# Designing a minibinder for a plant leucine-rich repeat protein

The starting design is a 71-residue minibinder that lays its first strand alongside a strand of the target. The target, possibly a single domain, comes from a leucine-rich repeat-containing N-terminal plant-type domain-containing protein of Pentapetalae. All structures and outcomes here are computed, and none comes from an experiment.

Target: MNQLTGTIPGRIFTFPITNLQLQRNLFSGRIAPDGQVSIANVDLSYNRLSGEISPLFSTVQSLYLNNNRFTGQVPGSFVDRLLAANIQVLYLQHNFLTGIQIDPTAEIPVSSSLCLQYNCMVPPVQTPCPLKAGKQTARPTAQCN

Starting binder: MEIVNVDETKPYLAEALGLPLETKEEFIEYFKKEGIKNIAFFVPEENALYEYIYDEKDGDDTLTAKKYDLD

This is the structural model for those sequences.
Amino acid sequence: MNQLTGTIPGRIFTFPITNLQLQRNLFSGRIAPDGQVSIANVDLSYNRLSGEISPLFSTVQSLYLNNNRFTGQVPGSFVDRLLAANIQVLYLQHNFLTGIQIDPTAEIPVSSSLCLQYNCMVPPVQTPCPLKAGKQTARPTAQCN
Amino acid sequence: MEIVNVDETKPYLAEALGLPLETKEEFIEYFKKEGIKNIAFFVPEENALYEYIYDEKDGDDTLTAKKYDLD
Repeated sequence: MNQLTGTIPGRIFTFPITNLQLQRNLFSGRIAPDGQVSIANVDLSYNRLSGEISPLFSTVQSLYLNNNRFTGQVPGSFVDRLLAANIQVLYLQHNFLTGIQIDPTAEIPVSSSLCLQYNCMVPPVQTPCPLKAGKQTARPTAQCN
Repeated sequence: MEIVNVDETKPYLAEALGLPLETKEEFIEYFKKEGIKNIAFFVPEENALYEYIYDEKDGDDTLTAKKYDLD
């Protein structure tokens, strides 16, 4: 990975590709696809991306957004597709997310991973996650203002 | 979409992977070893997306590069 900077154009998510790797750069700003996403795997982890997560990303099989500056609520379409086993990986740990509307009794498929550590909410559910995701806890309150 | 020369563009792939790979054969061996069938990444200075596709067809491994201009 490298020191790429600037914003990510929303159009790149509309191309007919399968595996998009943009992790561990210095990309910043808001990000949203310009249209329908058919990409199976998108890794945007370890950047400086901000704003709310676009629901247009919910068509992925695997989405890595961990270690960014995303805010707001997780769009409900991600929850629906995770519970239906359409999404296998949803890494959201180490952001500034404030909520996710998921029934605490929901059964997340065993093949799926939802990681929510170190956001501005206590993770309401737990799945197996990488060791580096850390403990199932919220960020200190001072980091969420 | 444009199919581009792997030997001319492989430095972008090495940078995207963060690996000191230099030859087309080294990239093919890496993709095969890691089970990677394809990878795409954005090159802001060209305003373009590059996609590398590894194909293990009929015993003849190939690596193809495609370029998608955003302009």

Residues belong to the binder unless marked as the target's. Ala40 forms backbone hydrogen bonds with target Asn19 and Gln21. Phe42, Pro44, Leu49, Tyr68 and Leu70 cover a hydrophobic patch that includes target Pro9, Ile12, Phe15, Ile17 and Phe27. Each candidate is built from, and compared with, the reference: the best design so far.

## The first strand, helix and tail

Candidate 1 combines Ala16→Met and Leu70→Phe. Ala16 grazes target Met1 and Asn2, while Leu70 rests on target Pro9, Ile12 and Phe15. Would the modelled complex be more or less stable?

Result: Much less stable, with no reliable pose. Both side chains grow, so either may crowd its surroundings.

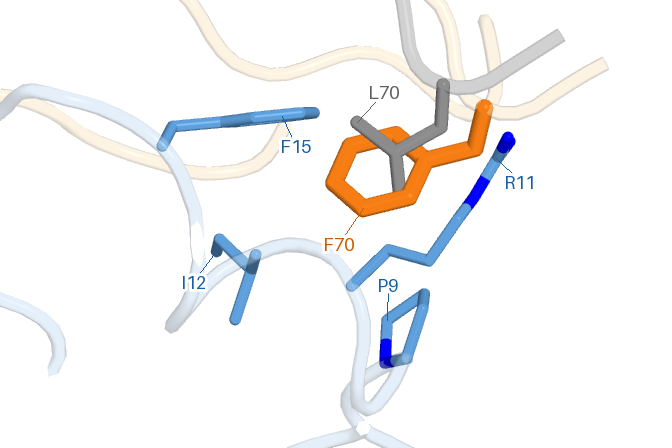
Leu70→Phe beside target Pro9, Arg11, Ile12 and Phe15, with the old side chain gray, the new one orange and target residues blue. These views use one predicted model apiece and draw its polar contacts as dashes; the text follows the consensus of the predictions, so the two can differ.

Candidate 2 makes Glu15→Asp, Ala16→Val and Asn38→Gln. Glu15 and Ala16 meet target Met1 and Asn2, and Asn38 touches target Thr18 and Asn19. Is predicted binding lost?

Result: Yes, it declines sharply. No dependable pose remains to show which substitution is responsible.

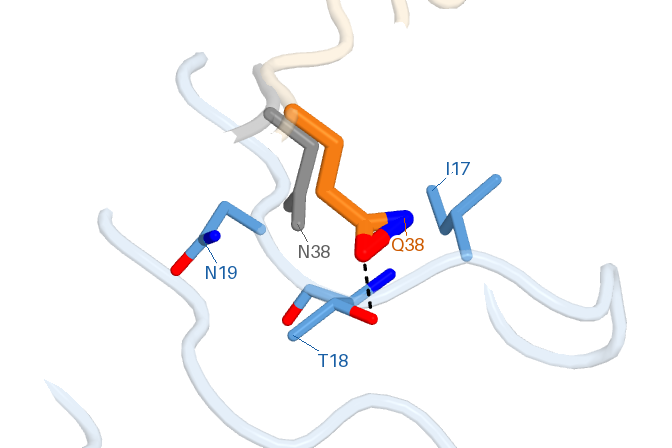
Asn38→Gln near target Ile17, Thr18 and Asn19.

Candidate 3 pairs Asn38→Ser with Asp69→Lys. Asn38 lies against target Thr18, and Asp69 brushes target Arg11 and Phe15. Predicted gain, loss or no change?

Result: Gain, and this becomes the reference. Ser38 keeps the backbone hydrogen bond to target Asn19 but leaves Thr18, while Lys69 stays peripheral. A smaller residue may ease strand pairing, though neither substitution is tested alone.

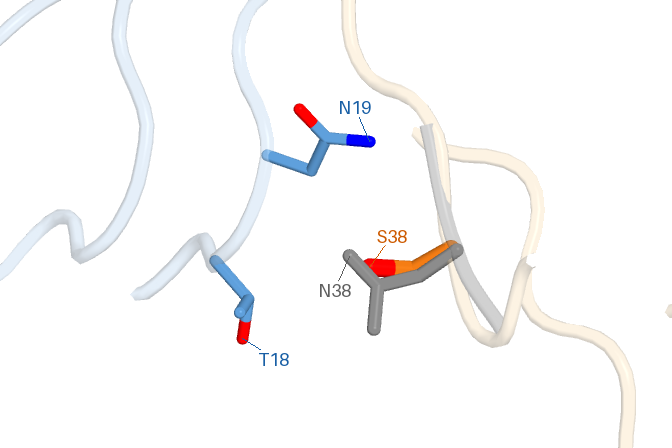
Asn38→Ser beside target Thr18 and Asn19.

Candidate 4 carries Glu15→Asn and Ile39→Glu. Glu15 now only skims target Asn2, and Ile39 leans on target Gln21. Do they reduce predicted affinity?

Result: Yes, greatly, and the pose becomes uncertain. Glutamate favors strands less than isoleucine does, which may unsettle the pairing.

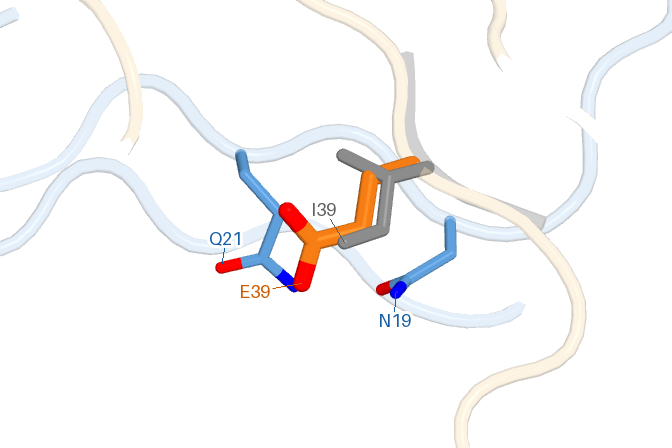
Ile39→Glu near target Asn19 and Gln21.

Candidate 5 introduces Phe41→Pro and Asp71→Glu. Phe41 lightly touches target Leu20, Gln21 and Leu22, and Asp71 grazes target Arg11. Up, down or flat for predicted binding?

Result: Far down, without a trustworthy pose. Proline lacks a backbone NH and distorts strands, making it the likelier cause.

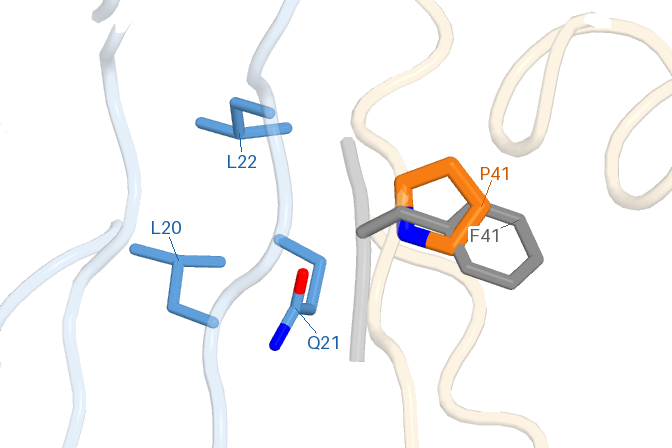
Phe41→Pro beside target Leu20, Gln21 and Leu22.

## The sheet face and helix

Candidate 6 makes only Glu51→Asp, at a residue lying against target Ile17. Would the modelled complex be more or less stable?

Result: More stable, so the reference now carries Asp51. It still touches target Ile17, while Tyr68 loses that contact. A shorter acid may fit better beside this hydrophobic residue, but the contacts do not settle why.

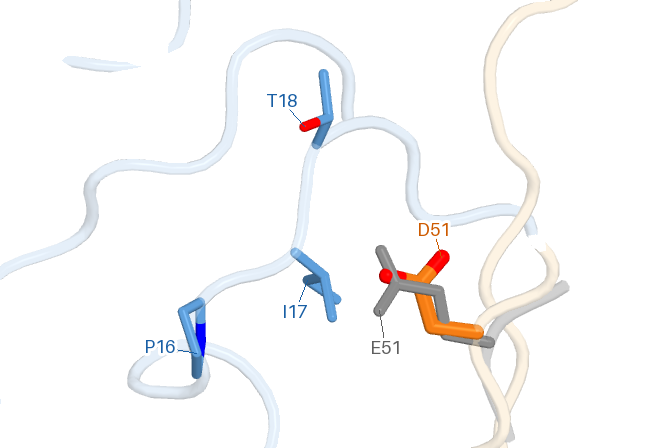
Glu51→Asp near target Pro16, Ile17 and Thr18.

Candidate 7 combines Tyr12→Glu and Asp51→Glu. Tyr12 has no lasting target contact, and Asp51 meets target Ile17. Is predicted binding lost?

Result: Yes, it declines. Glu12 makes no steady contact, and Tyr68 rejoins Glu51 on target Ile17. Undoing the previous gain could suffice to explain this.

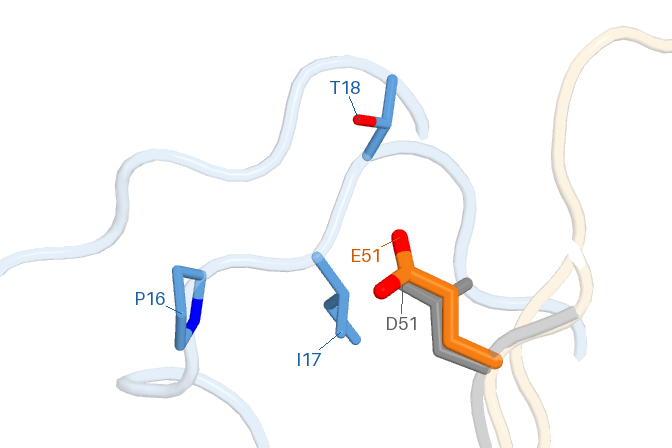
Asp51→Glu near target Pro16, Ile17 and Thr18.

Candidate 8 makes Glu15→Lys, Leu17→Ile and Glu22→Lys. None of these positions holds a steady target contact in the reference. Predicted gain, loss or no change?

Result: Gain, and all three carry forward. Lys15 forms a backbone hydrogen bond with target Asn2 and lies against target Leu4, while the other two stay uninvolved. Position 15 is therefore the most plausible contributor.

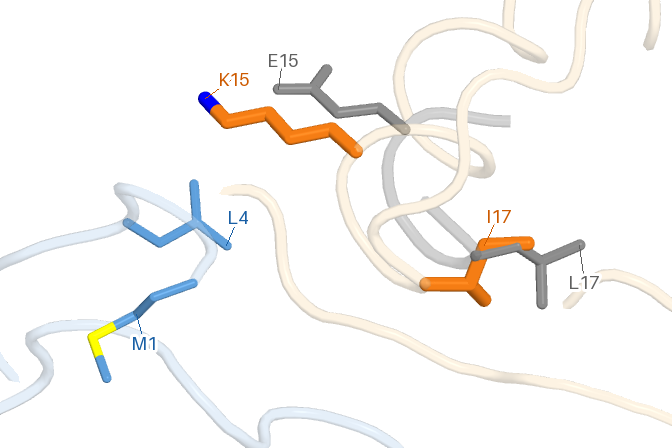
Glu15→Lys and Leu17→Ile, shown with target Met1 and Leu4.

Candidate 9 pairs Ala40→Asp with Lys69→Gln. Ala40 nestles against target Ile17 and Leu20, and Lys69 skims target Arg11 and Phe15. Do they reduce predicted affinity?

Result: Yes, severely, leaving no credible pose. Aspartate would probably bury a charge among hydrophobic residues just where the strands pair.

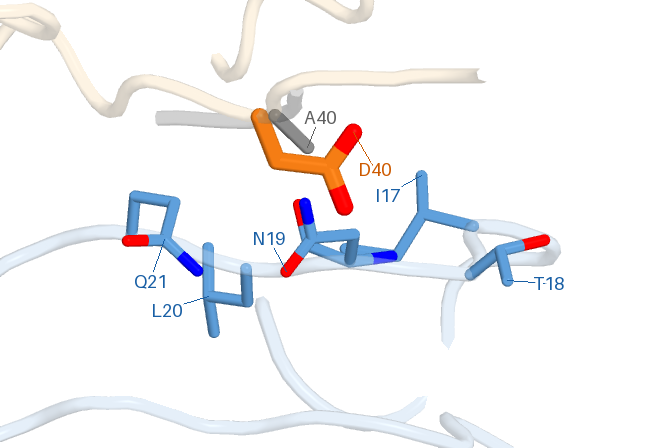
Ala40→Asp overlaid on the reference pose, beside target residues Ile17 through Gln21.

Candidate 10 carries Asp51→Glu and Tyr68→Leu. Asp51 touches target Ile17, and Tyr68 covers target Phe15 and Pro16. Up, down or flat for predicted binding?

Result: Far down. Glu51 keeps its contact, but Leu68 reaches only target Phe15, and Phe42 loses target Leu22. Removing the broad aromatic ring likely compounds the cost of Glu51.

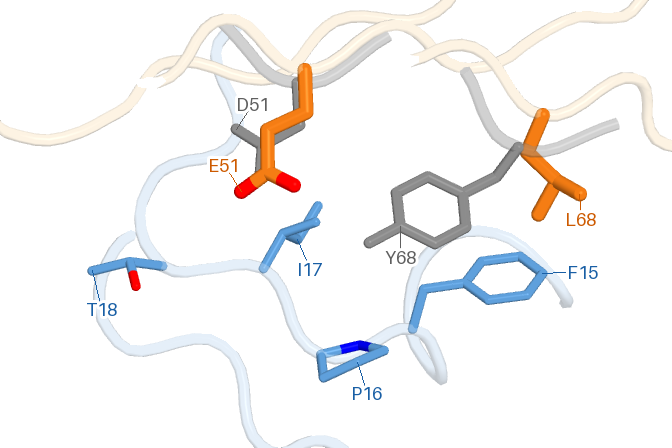
Tyr68→Leu and Asp51→Glu beside target Phe15, Pro16, Ile17 and Thr18.

Candidate 11 introduces Lys15→Glu, Ser38→Asn and Asp55→Glu. Lys15 engages target Asn2 and Leu4, Ser38 bonds to target Asn19, and Asp55 has no steady contact. Would the modelled complex be more or less stable?

Result: Less stable. Glu15 touches target Asn2 but loses the hydrogen bond and Leu4, which may explain the decline. Asn38 keeps its backbone bond, and Glu55 stays uninvolved.

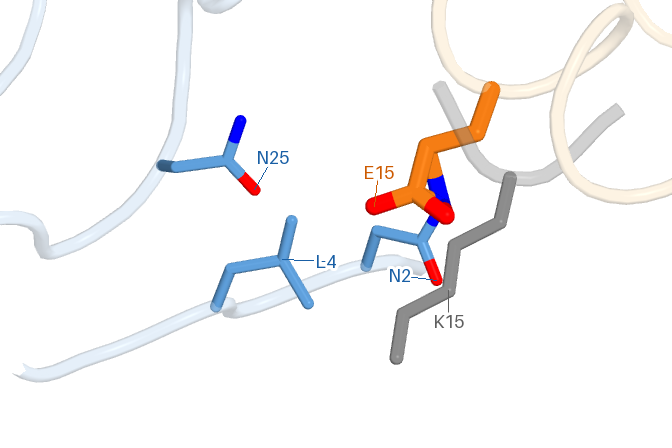
Lys15→Glu near target Asn2, Leu4 and Asn25.

## The hydrophobic patch and its rim

Candidate 12 combines Ile36→Leu and Leu49→Lys. Ile36 grazes target Asn19, and Leu49 sits on target Phe15 and Ile17. Is predicted binding lost?

Result: Yes, it falls steeply, and no convincing pose emerges. A charge in the hydrophobic patch is a likelier cause than the conservative swap at 36.

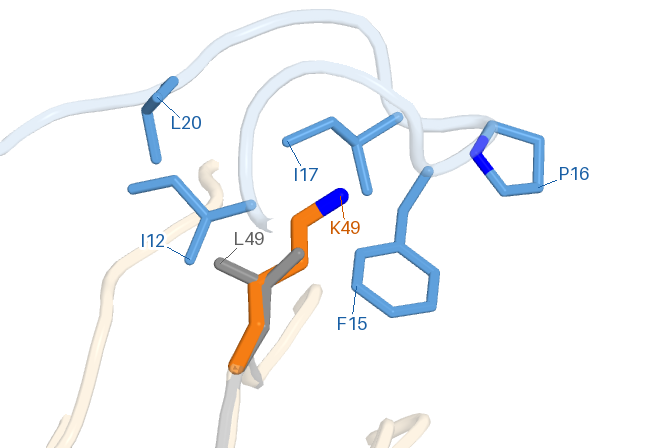
Leu49→Lys overlaid on the reference pose, near target Ile12, Phe15, Ile17 and Leu20.

Candidate 13 makes Phe41→Gln and Leu70→Ala. Phe41 brushes target Leu20 through Leu22. Leu70 covers target Pro9, Ile12 and Phe15 and forms a backbone hydrogen bond with target Arg11. Predicted gain, loss or no change?

Result: Essentially no change, so the reference stays. Both new residues touch the target only lightly. Leu49 picks up target Ile12, and Lys15 hydrogen-bonds to target Gln3 and Asn25, perhaps compensating.

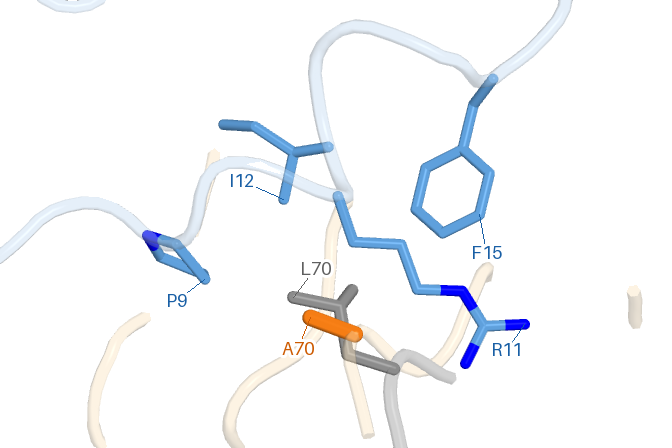
Leu70→Ala beside target Pro9, Arg11, Ile12 and Phe15.

Candidate 14 carries Ile39→Phe, Pro44→Val and Leu70→Arg. Ile39 meets target Gln21, Pro44 meets target Leu4 and Phe27, and Leu70 covers target Pro9, Ile12 and Phe15. Do they reduce predicted affinity?

Result: Yes, greatly, with no reliable pose. Arg70 would bring positive charge to a hydrophobic surface near target Arg11, but any of the three could be responsible.

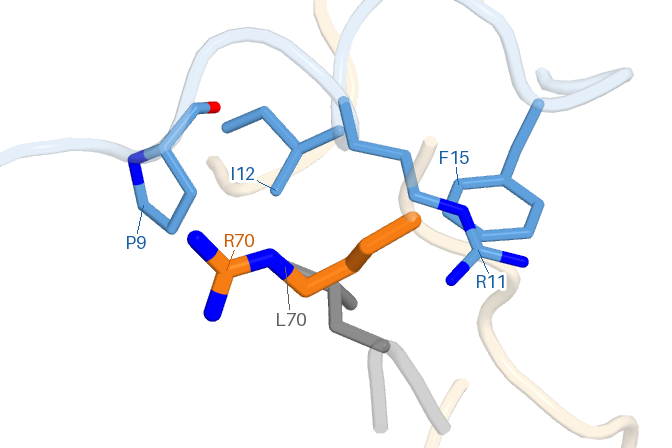
Leu70→Arg overlaid on the reference pose, beside target Pro9, Arg11, Ile12 and Phe15.

Candidate 15 pairs Gly18→Tyr with Leu49→Phe. Gly18 skims target Asn2, and Leu49 rests on target Phe15 and Ile17. Up, down or flat for predicted binding?

Result: Far down, despite new contacts. Tyr18 lies against target Gln23 and Arg24 and hydrogen-bonds to their backbone, while Phe49 adds target Ile12. The contacts do not explain the drop, though crowding or strain from replacing a loop glycine might.

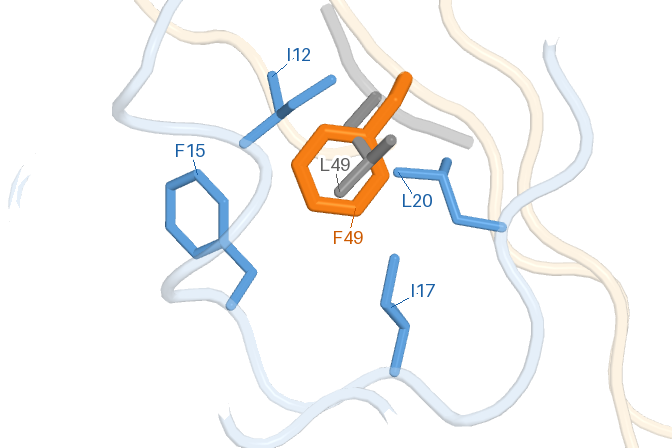
Leu49→Phe among target Ile12, Phe15, Ile17 and Leu20.

Candidate 16 introduces Glu2→Lys and Asp51→Glu. Glu2 has no lasting target contact, and Asp51 touches target Ile17. Would the modelled complex be more or less stable?

Result: Less stable. Lys2 makes no steady contact, and Tyr68 again joins Glu51 on target Ile17. This fits the earlier preference for aspartate.

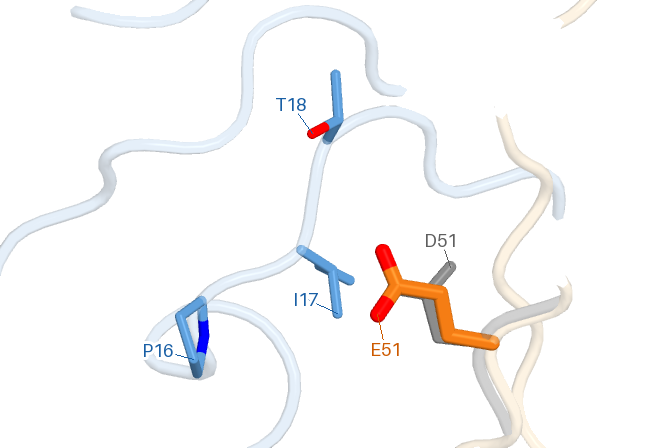
Asp51→Glu beside target Pro16, Ile17 and Thr18.

Candidate 17 combines Lys15→Leu and Asn47→Tyr. Lys15 engages target Asn2 and Leu4, and Asn47 just reaches target Pro9. Is predicted binding lost?

Result: No, it is gained, and this becomes the reference. Leu15 leaves target Leu4 but rests on target Asn2 and keeps the backbone bond. Tyr47 settles against target Pro9. Aromatic rings pair well with proline, so this may drive the gain.

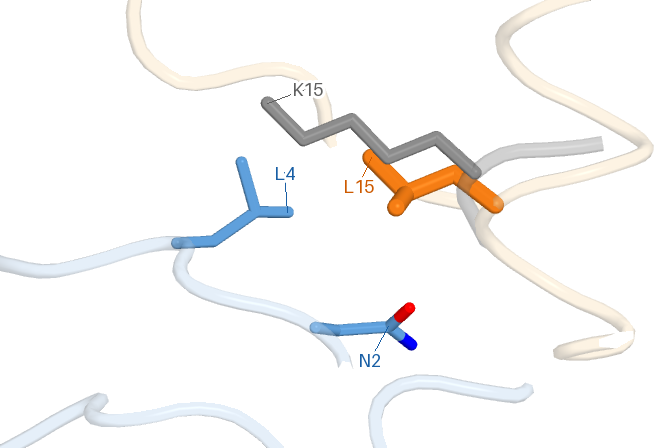
Lys15→Leu near target Asn2 and Leu4.

Candidate 18 makes Leu15→Thr and Phe42→Trp. Leu15 engages target Asn2, and Phe42 sits among target Pro9, Ile12, Leu22 and Phe27. Predicted gain, loss or no change?

Result: Loss. Both keep their partners, and Leu70 adds packing against target Arg11, so the contacts give no clear cause. Tryptophan may be too bulky, or threonine may suit the helix less well.

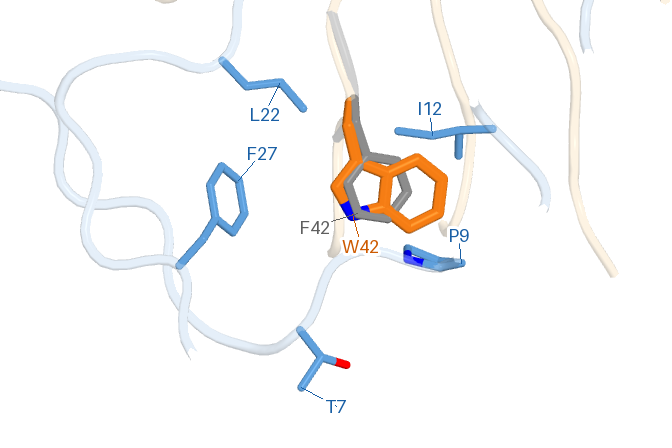
Phe42→Trp among target Thr7, Pro9, Ile12, Leu22 and Phe27.

## What this target asks of a binder

Candidate 17 is the best overall, with a confidently modelled interface and far better predicted binding than the start. It carries Glu15→Leu, Leu17→Ile, Glu22→Lys, Asn38→Ser, Asn47→Tyr, Glu51→Asp and Asp69→Lys.

Final binder: MEIVNVDETKPYLALAIGLPLKTKEEFIEYFKKEGIKSIAFFVPEEYALYDYIYDEKDGDDTLTAKKYKLD

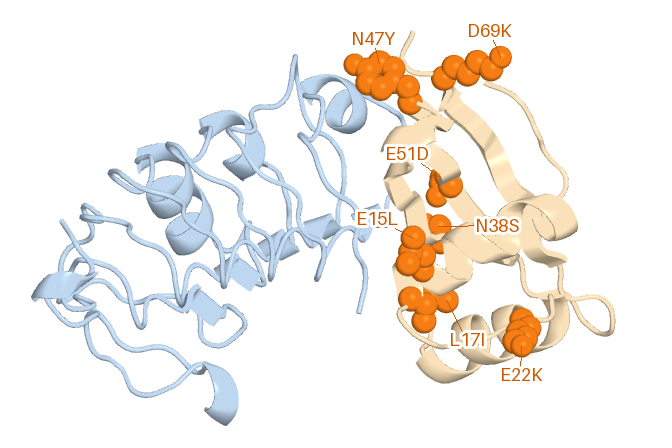
The final complex, with the target pale blue, the binder pale orange and side chains that differ from the start as orange spheres.

The predictions favor an intact strand, with Ser38, Ile39 and a small Ala40, paired with target Asn19 through Gln21. Over the hydrophobic patch they favor Phe42, Pro44 and Leu49, with the rings of Tyr47 and Tyr68 on target Pro9 and Pro16, respectively. Position 51 prefers aspartate to glutamate, the only preference tested in isolation. Leucine or lysine at 15 accompanies gains, each with a backbone bond to target Asn2. Positions 41 and 70 are more forgiving, accepting glutamine and alanine together.

Although these changes were tested alongside others, the predictions argue against proline in the pairing strand, charge at 39, 40, 49 or 70, and larger side chains at 16, 42, 49 or 70. Extra contacts alone do not ensure better predicted binding.